Biochemist: The target is the UPF0251 protein VPA0321 from Vibrio parahaemolyticus serotype O3:K6, with this sequence: MARPKIERRICGRAAHHCFKPNGVPFHQLEQVAILPEELEALRLADLEGLSQQQAADQMGISRQTFGNTVKSARFKVAKSLVEGHALVFPNEESNL

The starting design is a 73-residue minibinder: MEELYREALEKAKKVKSPRTRRFYRNLMSMVEDFIQEPKSESEERLGEIILTTAFKIFLEMVEEEMAEEAASQ

Structure prediction before any mutation:
Amino acid sequence: MARPKIERRICGRAAHHCFKPNGVPFHQLEQVAILPEELEALRLADLEGLSQQQAADQMGISRQTFGNTVKSARFKVAKSLVEGHALVFPNEESNL
Amino acid sequence: MEELYREALEKAKKVKSPRTRRFYRNLMSMVEDFIQEPKSESEERLGEIILTTAFKIFLEMVEEEMAEEAASQ
């Protein structure tokens, strides 16, 4: 019984909420979750280039909490790319 | 992100460590999928954030690798 590769459902049109290496089915990969607050922290720090204090103010959290959040998020991205894990983005609305 | 992508291509020529090479290969695989697949606006925003971070991490890894080589003379 042929089973479709998971990337056609999750990493294709309907499931662009993961980033993973090609050629490995999604269900065989370890998953690293990037939470919505972690994604926002990356946006402010890396895409917008804000200081930790500026980004923390926008998110309504302490500078220390922002620093820990962005550090955790960057570590998750780095680990996933080194190890070949799938990045997944939970808490998206289910509109598949 | 196009500028970061071109810088990564140039810096990849200098990568020696297997860890950094694996990072680069997986990064470029993700970029290829991101470019080739149809995307919603929200999916495009996600990719822009994640790939920007990933390119910056890669360039940092290369800079650290080059600095370690210089210091080991």

What does the site look like?

Structural biologist: The target offers a nonpolar surface including Phe19, Leu39, Ala78, Leu81 and Val82, bordered by polar residues such as Asn22, Asp46 and Arg74. The binder covers it with its second and third helices. All structures and binding effects here are computed, not measured.

Biochemist: Suppose the binder takes Arg19Lys/Phe23Ala/Pro38Glu. What happens to binding?

Structural biologist: Little change is predicted. In helix 2, Lys19 rests on target Val82 as arginine does. Ala23 keeps target Leu81 but gives up the ring's contacts with Ala78 and Val82. Loop position 38 has no lasting partner either way.

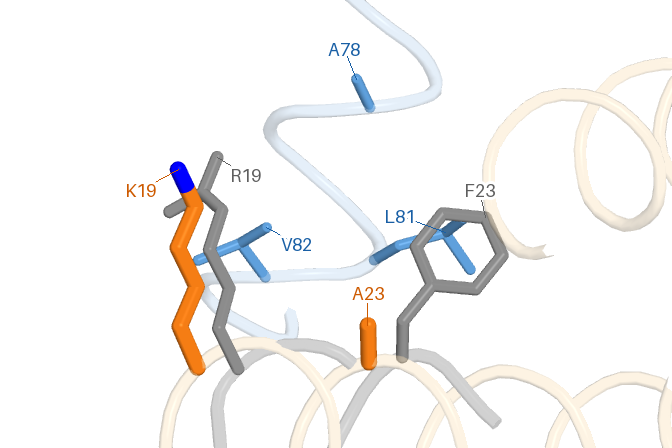
Phe23Ala and Arg19Lys, with old side chains gray, new ones orange, and target Ala78, Leu81 and Val82 blue. Only one of the repeated predictions is pictured each time, with dashes for its possible hydrogen bonds; some don't hold up in repeat predictions, and the text doesn't count them.

Biochemist: Does Pro38Thr compromise binding?

Structural biologist: No, it is predicted to match the start, which remains the working design. Neither proline nor threonine settles against the target from this loop.

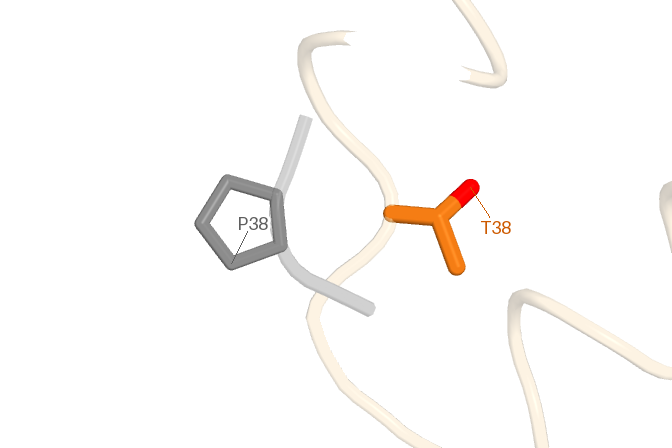
Pro38Thr, with the old binder laid onto the new pose and no target residue near enough to draw.

Biochemist: How does Phe23Ala/Glu60Lys/Val62Ala alter the interaction?

Structural biologist: The modelled interaction is about as strong. Ala23 again retains only target Leu81. In helix 3, Lys60 loses glutamate's salt bridge to target Arg74, and position 62 stays off the interface. That bridge seems dispensable here.

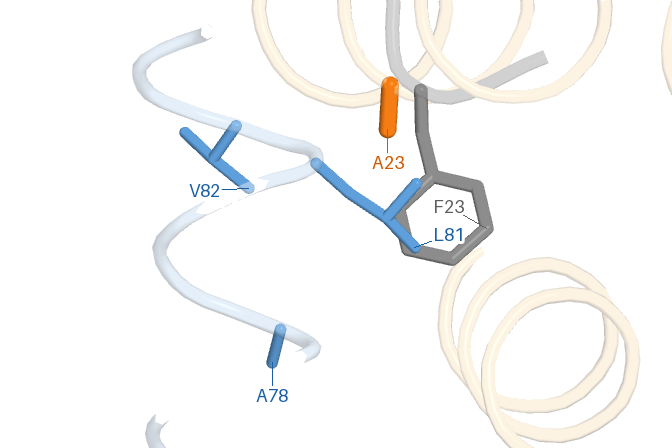
Phe23Ala beside target Ala78, Leu81 and Val82.

Biochemist: What if Phe23Ala comes alone?

Structural biologist: Expected binding hardly changes, so the start stays. Alanine loses target Ala78 but still reaches Leu81 and Val82, suggesting that a methyl group is enough for this patch.

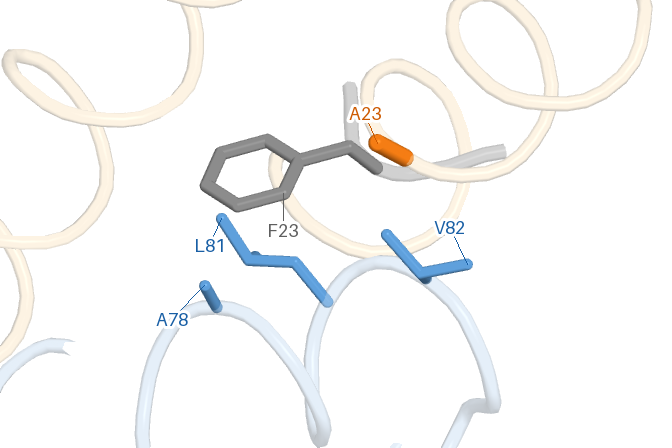
Phe23Ala with target Ala78, Leu81 and Val82.

Biochemist: Does Met30Tyr compromise binding?

Structural biologist: No, it is a predicted improvement and becomes the working design. This helix 2 methionine touches target Phe19 and Leu81. Tyrosine keeps both, adds target Lys20 and Pro21, and hydrogen-bonds to the target backbone at Ser80 and His85. Its ring probably widens the packing while its hydroxyl anchors the tip.

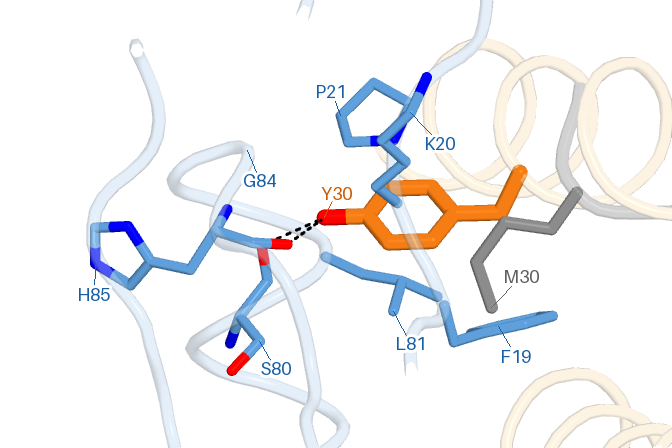
Met30Tyr among target Phe19, Lys20, Pro21, Ser80, Leu81 and His85.

Biochemist: What does Phe23Ala/Tyr30Met/Glu60Arg do to the interaction?

Structural biologist: It is predicted to diminish it. Met30 keeps only target Phe19 and loses the hydrogen bonds, Ala23 keeps only target Leu81, and Arg60 cannot pair with target Arg74. Similar changes at 23 and 60 are tolerated earlier, so losing tyrosine is the likeliest cause.

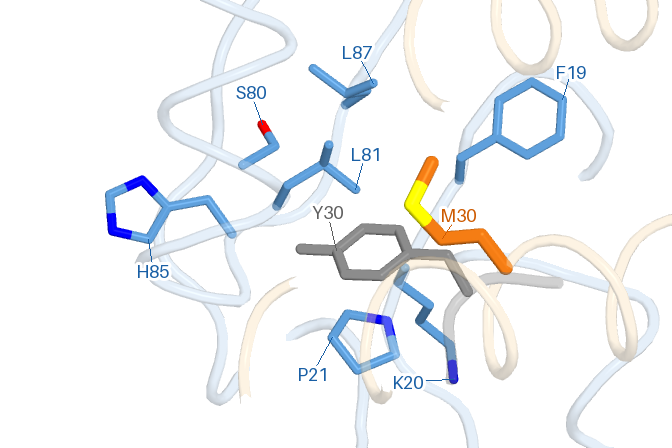
Tyr30Met near target Phe19, Lys20, Pro21, Ser80, Leu81 and His85.

Biochemist: Suppose Ile57Val is introduced. What happens?

Structural biologist: Binding is expected to weaken, so isoleucine stays. From helix 3 it lies against target Val77 and Ala78, whereas valine, one carbon smaller, reaches only Ala78. That may loosen the packing in this design.

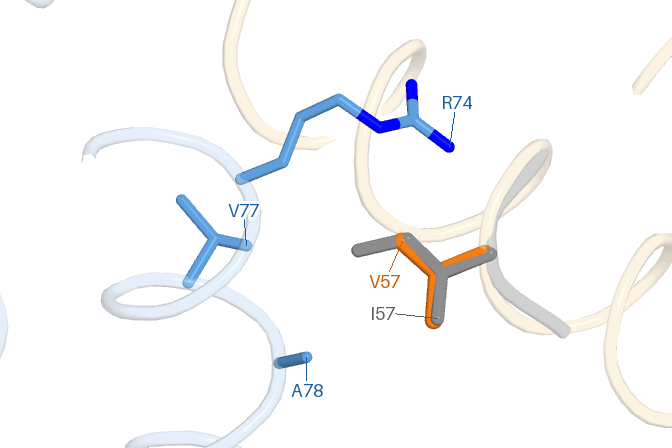
Ile57Val facing target Arg74, Val77 and Ala78.

Biochemist: Does Tyr30Met/Phe34Trp/Leu51Phe compromise binding?

Structural biologist: No, it brings a slight predicted gain and is carried forward. Met30 loses tyrosine's hydrogen bonds but keeps its packing partners. Trp34 in helix 2 and Phe51 in helix 3 meet target Phe19, like their predecessors. Larger aromatic surfaces may enclose that ring better, though no single mutation can be credited.

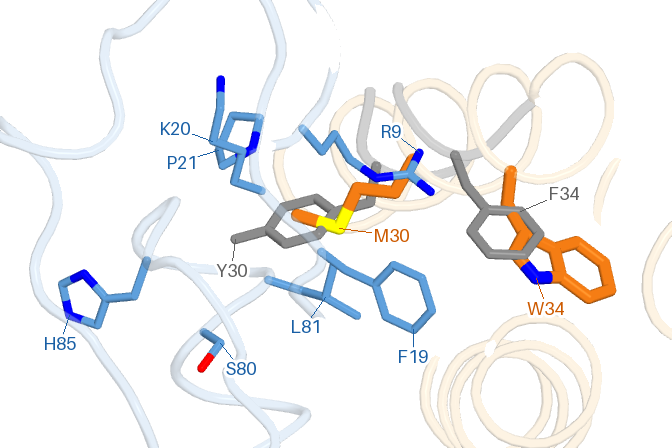
Tyr30Met and Phe34Trp with target Phe19, Lys20, Pro21 and Leu81.

Biochemist: How does Thr53His affect the interaction?

Structural biologist: The computed interaction is weaker. Thr53, in helix 3, sits against target Leu42 and Asp46 and hydrogen-bonds to the latter. Histidine keeps all that and adds target Arg74, so its own contacts don't explain the loss. Binder Thr52 does leave target Asp46, perhaps because the ring crowds this spot.

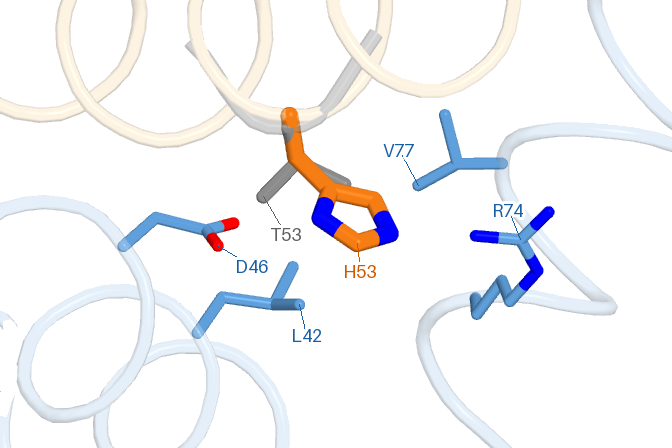
Thr53His among target Leu42, Asp46, Arg74 and Val77.

Biochemist: What would happen with Phe23Ala/Ile35Glu/Ile57Val?

Structural biologist: Little change is expected, and the working design stands. Ala23 lets go of target Ala78, and position 35 in helix 2 has no regular partner. Val57 loses target Val77 but holds Arg74 and Ala78, so its cost apparently depends on the surrounding sequence.

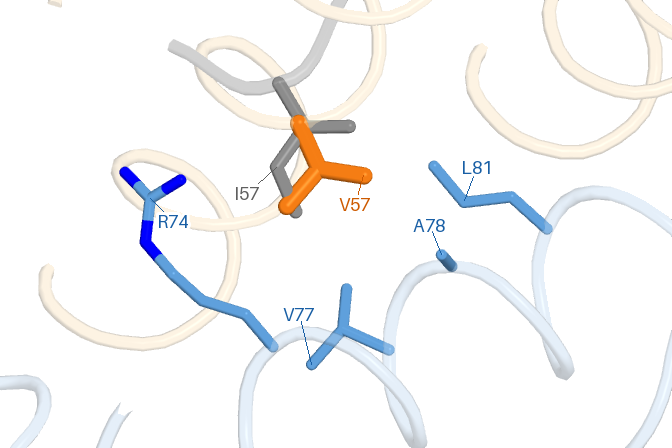
Ile57Val beside target Arg74, Val77, Ala78 and Leu81.

Biochemist: Is binding compromised by Phe23Ala/Pro38Glu/Ile57Val/Met66Leu?

Structural biologist: No, it is modelled as slightly better, making this the working design. Ala23 and Val57 behave as in the previous mutant, while loop position 38 and helix 3 position 66 have no stable target contact before or after. The contacts leave this small gain unexplained.

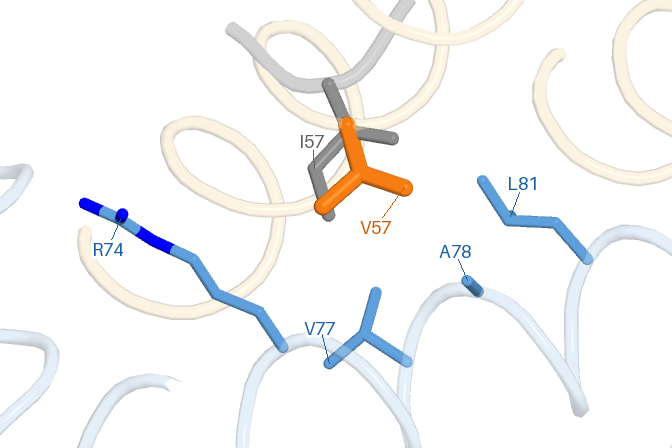
Ile57Val with target Arg74, Val77, Ala78 and Leu81.

Biochemist: How does Ala23Phe/Trp34Phe/Phe51Leu change the interaction?

Structural biologist: The predicted interaction is greatly diminished. Phe23 regains target Ala78, but Phe34 moves from target Phe19 to Ile10, while the smaller Leu51 remains on target Phe19. Binder Ser29 and Met30 now meet target Arg9, suggesting that helix 2 sits differently. Adding bulk at one end while removing it at the other may upset the fit.

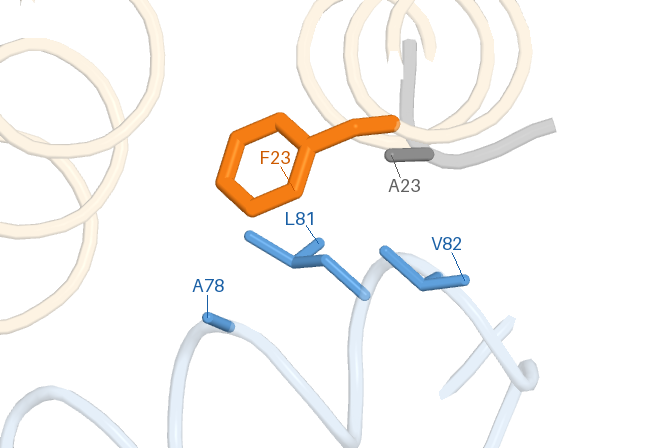
Ala23Phe against target Ala78, Leu81 and Val82.

Biochemist: Suppose the mutant is Asp33Gly/Gln36Lys/Leu46Ile/Phe51Leu. What then?

Structural biologist: Binding is predicted to weaken. In helix 2, Gly33 gives up a salt bridge to target Lys20, and Lys36 loses a hydrogen bond to target Asn22. In helix 3, Ile46 keeps target His17, Leu39 and Phe89 but misses Phe19, which binder Leu51 still touches. This mutant cannot separate those effects.

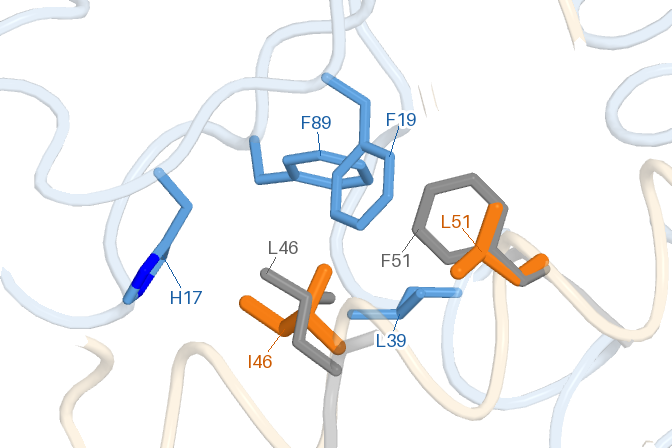
Leu46Ile and Phe51Leu with target His17, Phe19, Leu39 and Phe89.

Biochemist: Does Arg25Glu/Leu46Ile compromise binding?

Structural biologist: Yes, predicted binding suffers. Position 25 in helix 2 has no persistent target contact with either charge. Ile46 again loses target Phe19, as does binder Trp34. Isoleucine branches closer to the backbone than leucine and may fit less well, although the charge reversal could also contribute.

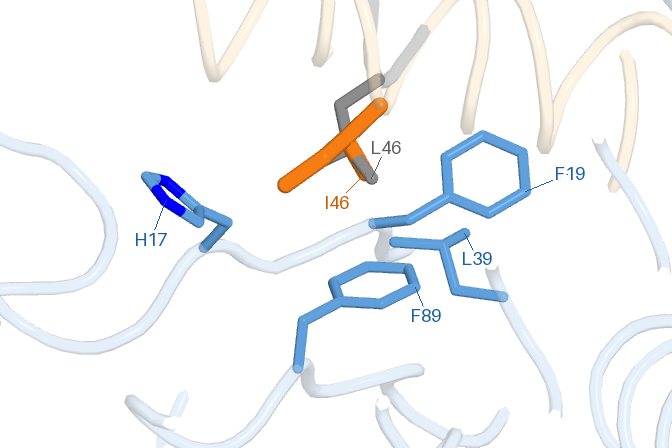
Leu46Ile among target His17, Phe19, Leu39 and Phe89.

Biochemist: What is the effect of Ala23Leu/Glu37Gln?

Structural biologist: The modelled interaction is far weaker. Leu23 keeps target Val82 but loses Leu81. Loop position 37, previously unengaged, hydrogen-bonds to target His17 and the backbone of Cys18, while binder Leu46 loses that histidine. The new bonds may come at the expense of better packing, but either mutation could be responsible.

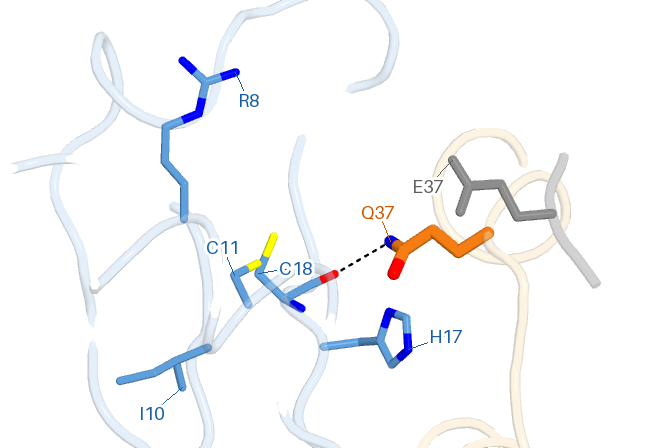
Glu37Gln near target Arg8, Ile10, Cys11, His17 and Cys18.

Biochemist: What if Lys14Leu/Glu37Gly/Phe51Leu/Val57Ile is introduced?

Structural biologist: Computed binding stays about level, so it is not adopted. Position 14 in helix 1 remains off the interface, Gly37 just grazes target Arg8, and Leu51 keeps target Phe19. Ile57 adds target Val77 and Leu81, yet the combination gains nothing overall.

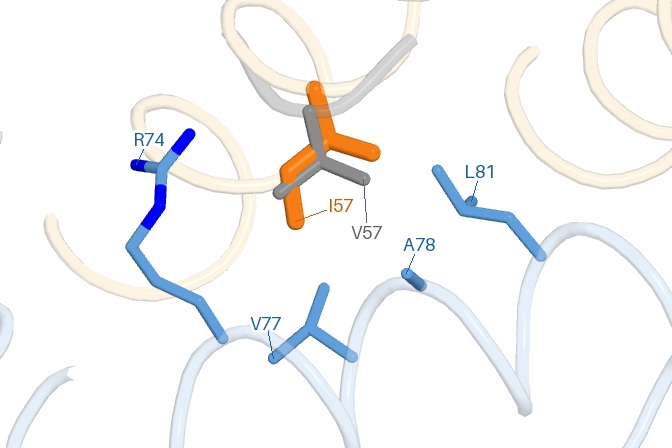
Val57Ile facing target Arg74, Val77, Ala78 and Leu81.

Biochemist: Does Glu32Arg/Trp34Phe compromise binding relative to the working design?

Structural biologist: Yes, it is expected to bind less well. Arg32, in helix 2, loses glutamate's contact with target Asn22. Phe34 still meets target Phe19, but with a smaller ring. Both mutants that remove this tryptophan fare worse, which suggests its size helps, though neither isolates it.

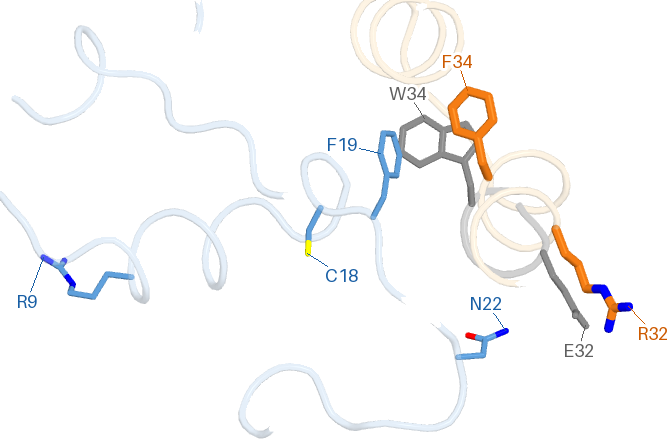
Trp34Phe and Glu32Arg with target Arg9, Cys18, Phe19 and Asn22.

Biochemist: How does Asp33Gly/Glu37Ala alter the interaction?

Structural biologist: The predicted interaction is slightly enhanced, and both mutations are kept. Asp33 lies along target Lys20, Pro21 and Asn22, pairing with the lysine, whereas glycine only brushes target Ile10 and Asn22. Ala37 settles on target Ile10, where glutamate has no steady partner. Trading an exposed salt bridge for a nonpolar contact may be worthwhile here.

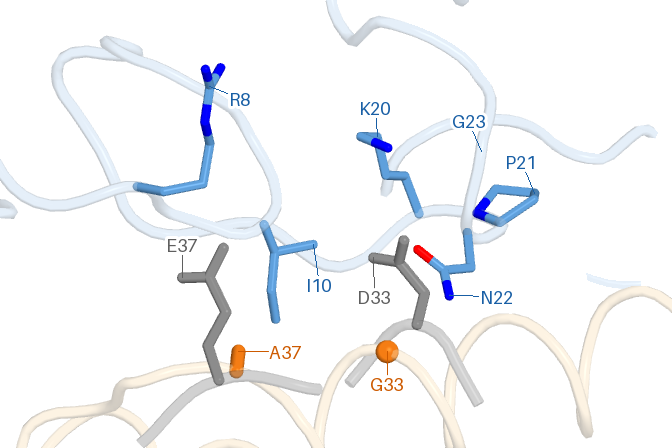
Asp33Gly and Glu37Ala near target Ile10, Lys20, Pro21 and Asn22.

Biochemist: Which design is best overall?

Structural biologist: That last mutant, with this sequence: MEELYREALEKAKKVKSPRTRRAYRNLMSMVEGWIQAEKSESEERLGEIIFTTAFKVFLEMVEEELAEEAASQ

It carries Phe23Ala/Asp33Gly/Phe34Trp/Glu37Ala/Pro38Glu/Leu51Phe/Ile57Val/Met66Leu. It is predicted to bind far better than the start, with a confidently modelled interface.

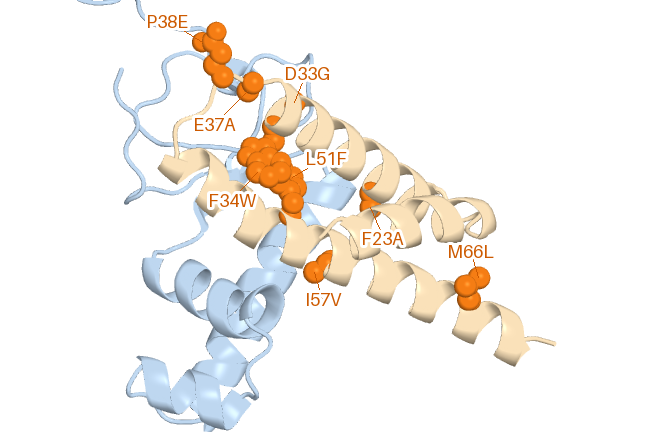
The final complex, with the target pale blue, the binder pale orange and side chains that differ from the start as orange spheres.

Biochemist: So what does this target want from a binder?

Structural biologist: The predictions favor enclosing target Phe19 in nonpolar side chains: binder Trp34, Leu46, Ile50 and Phe51, although leucine at 51 is tolerated in one combination. Binder Ile49 and Ile50 cover target Leu39, and the compact Thr53 hydrogen-bonds to target Asp46. Position 57 takes isoleucine or, depending on context, valine.

Along helix 2, alanine suffices at 23 against target Leu81 and Val82, while binder Arg22 and Asn26 hydrogen-bond to the backbone there. Tyrosine beats methionine at 30 in the starting design, but methionine serves alongside Trp34 and Phe51. Small residues at 33 and 37 together are slightly favored near target Ile10.

The predictions argue against histidine at 53 and, less certainly because they come with other mutations, against isoleucine at 46, shrinking Trp34, or restoring bulk at 23 in the later designs. Overall, they favor preserving the nonpolar fit over keeping every salt bridge or adding hydrogen bonds at the rim.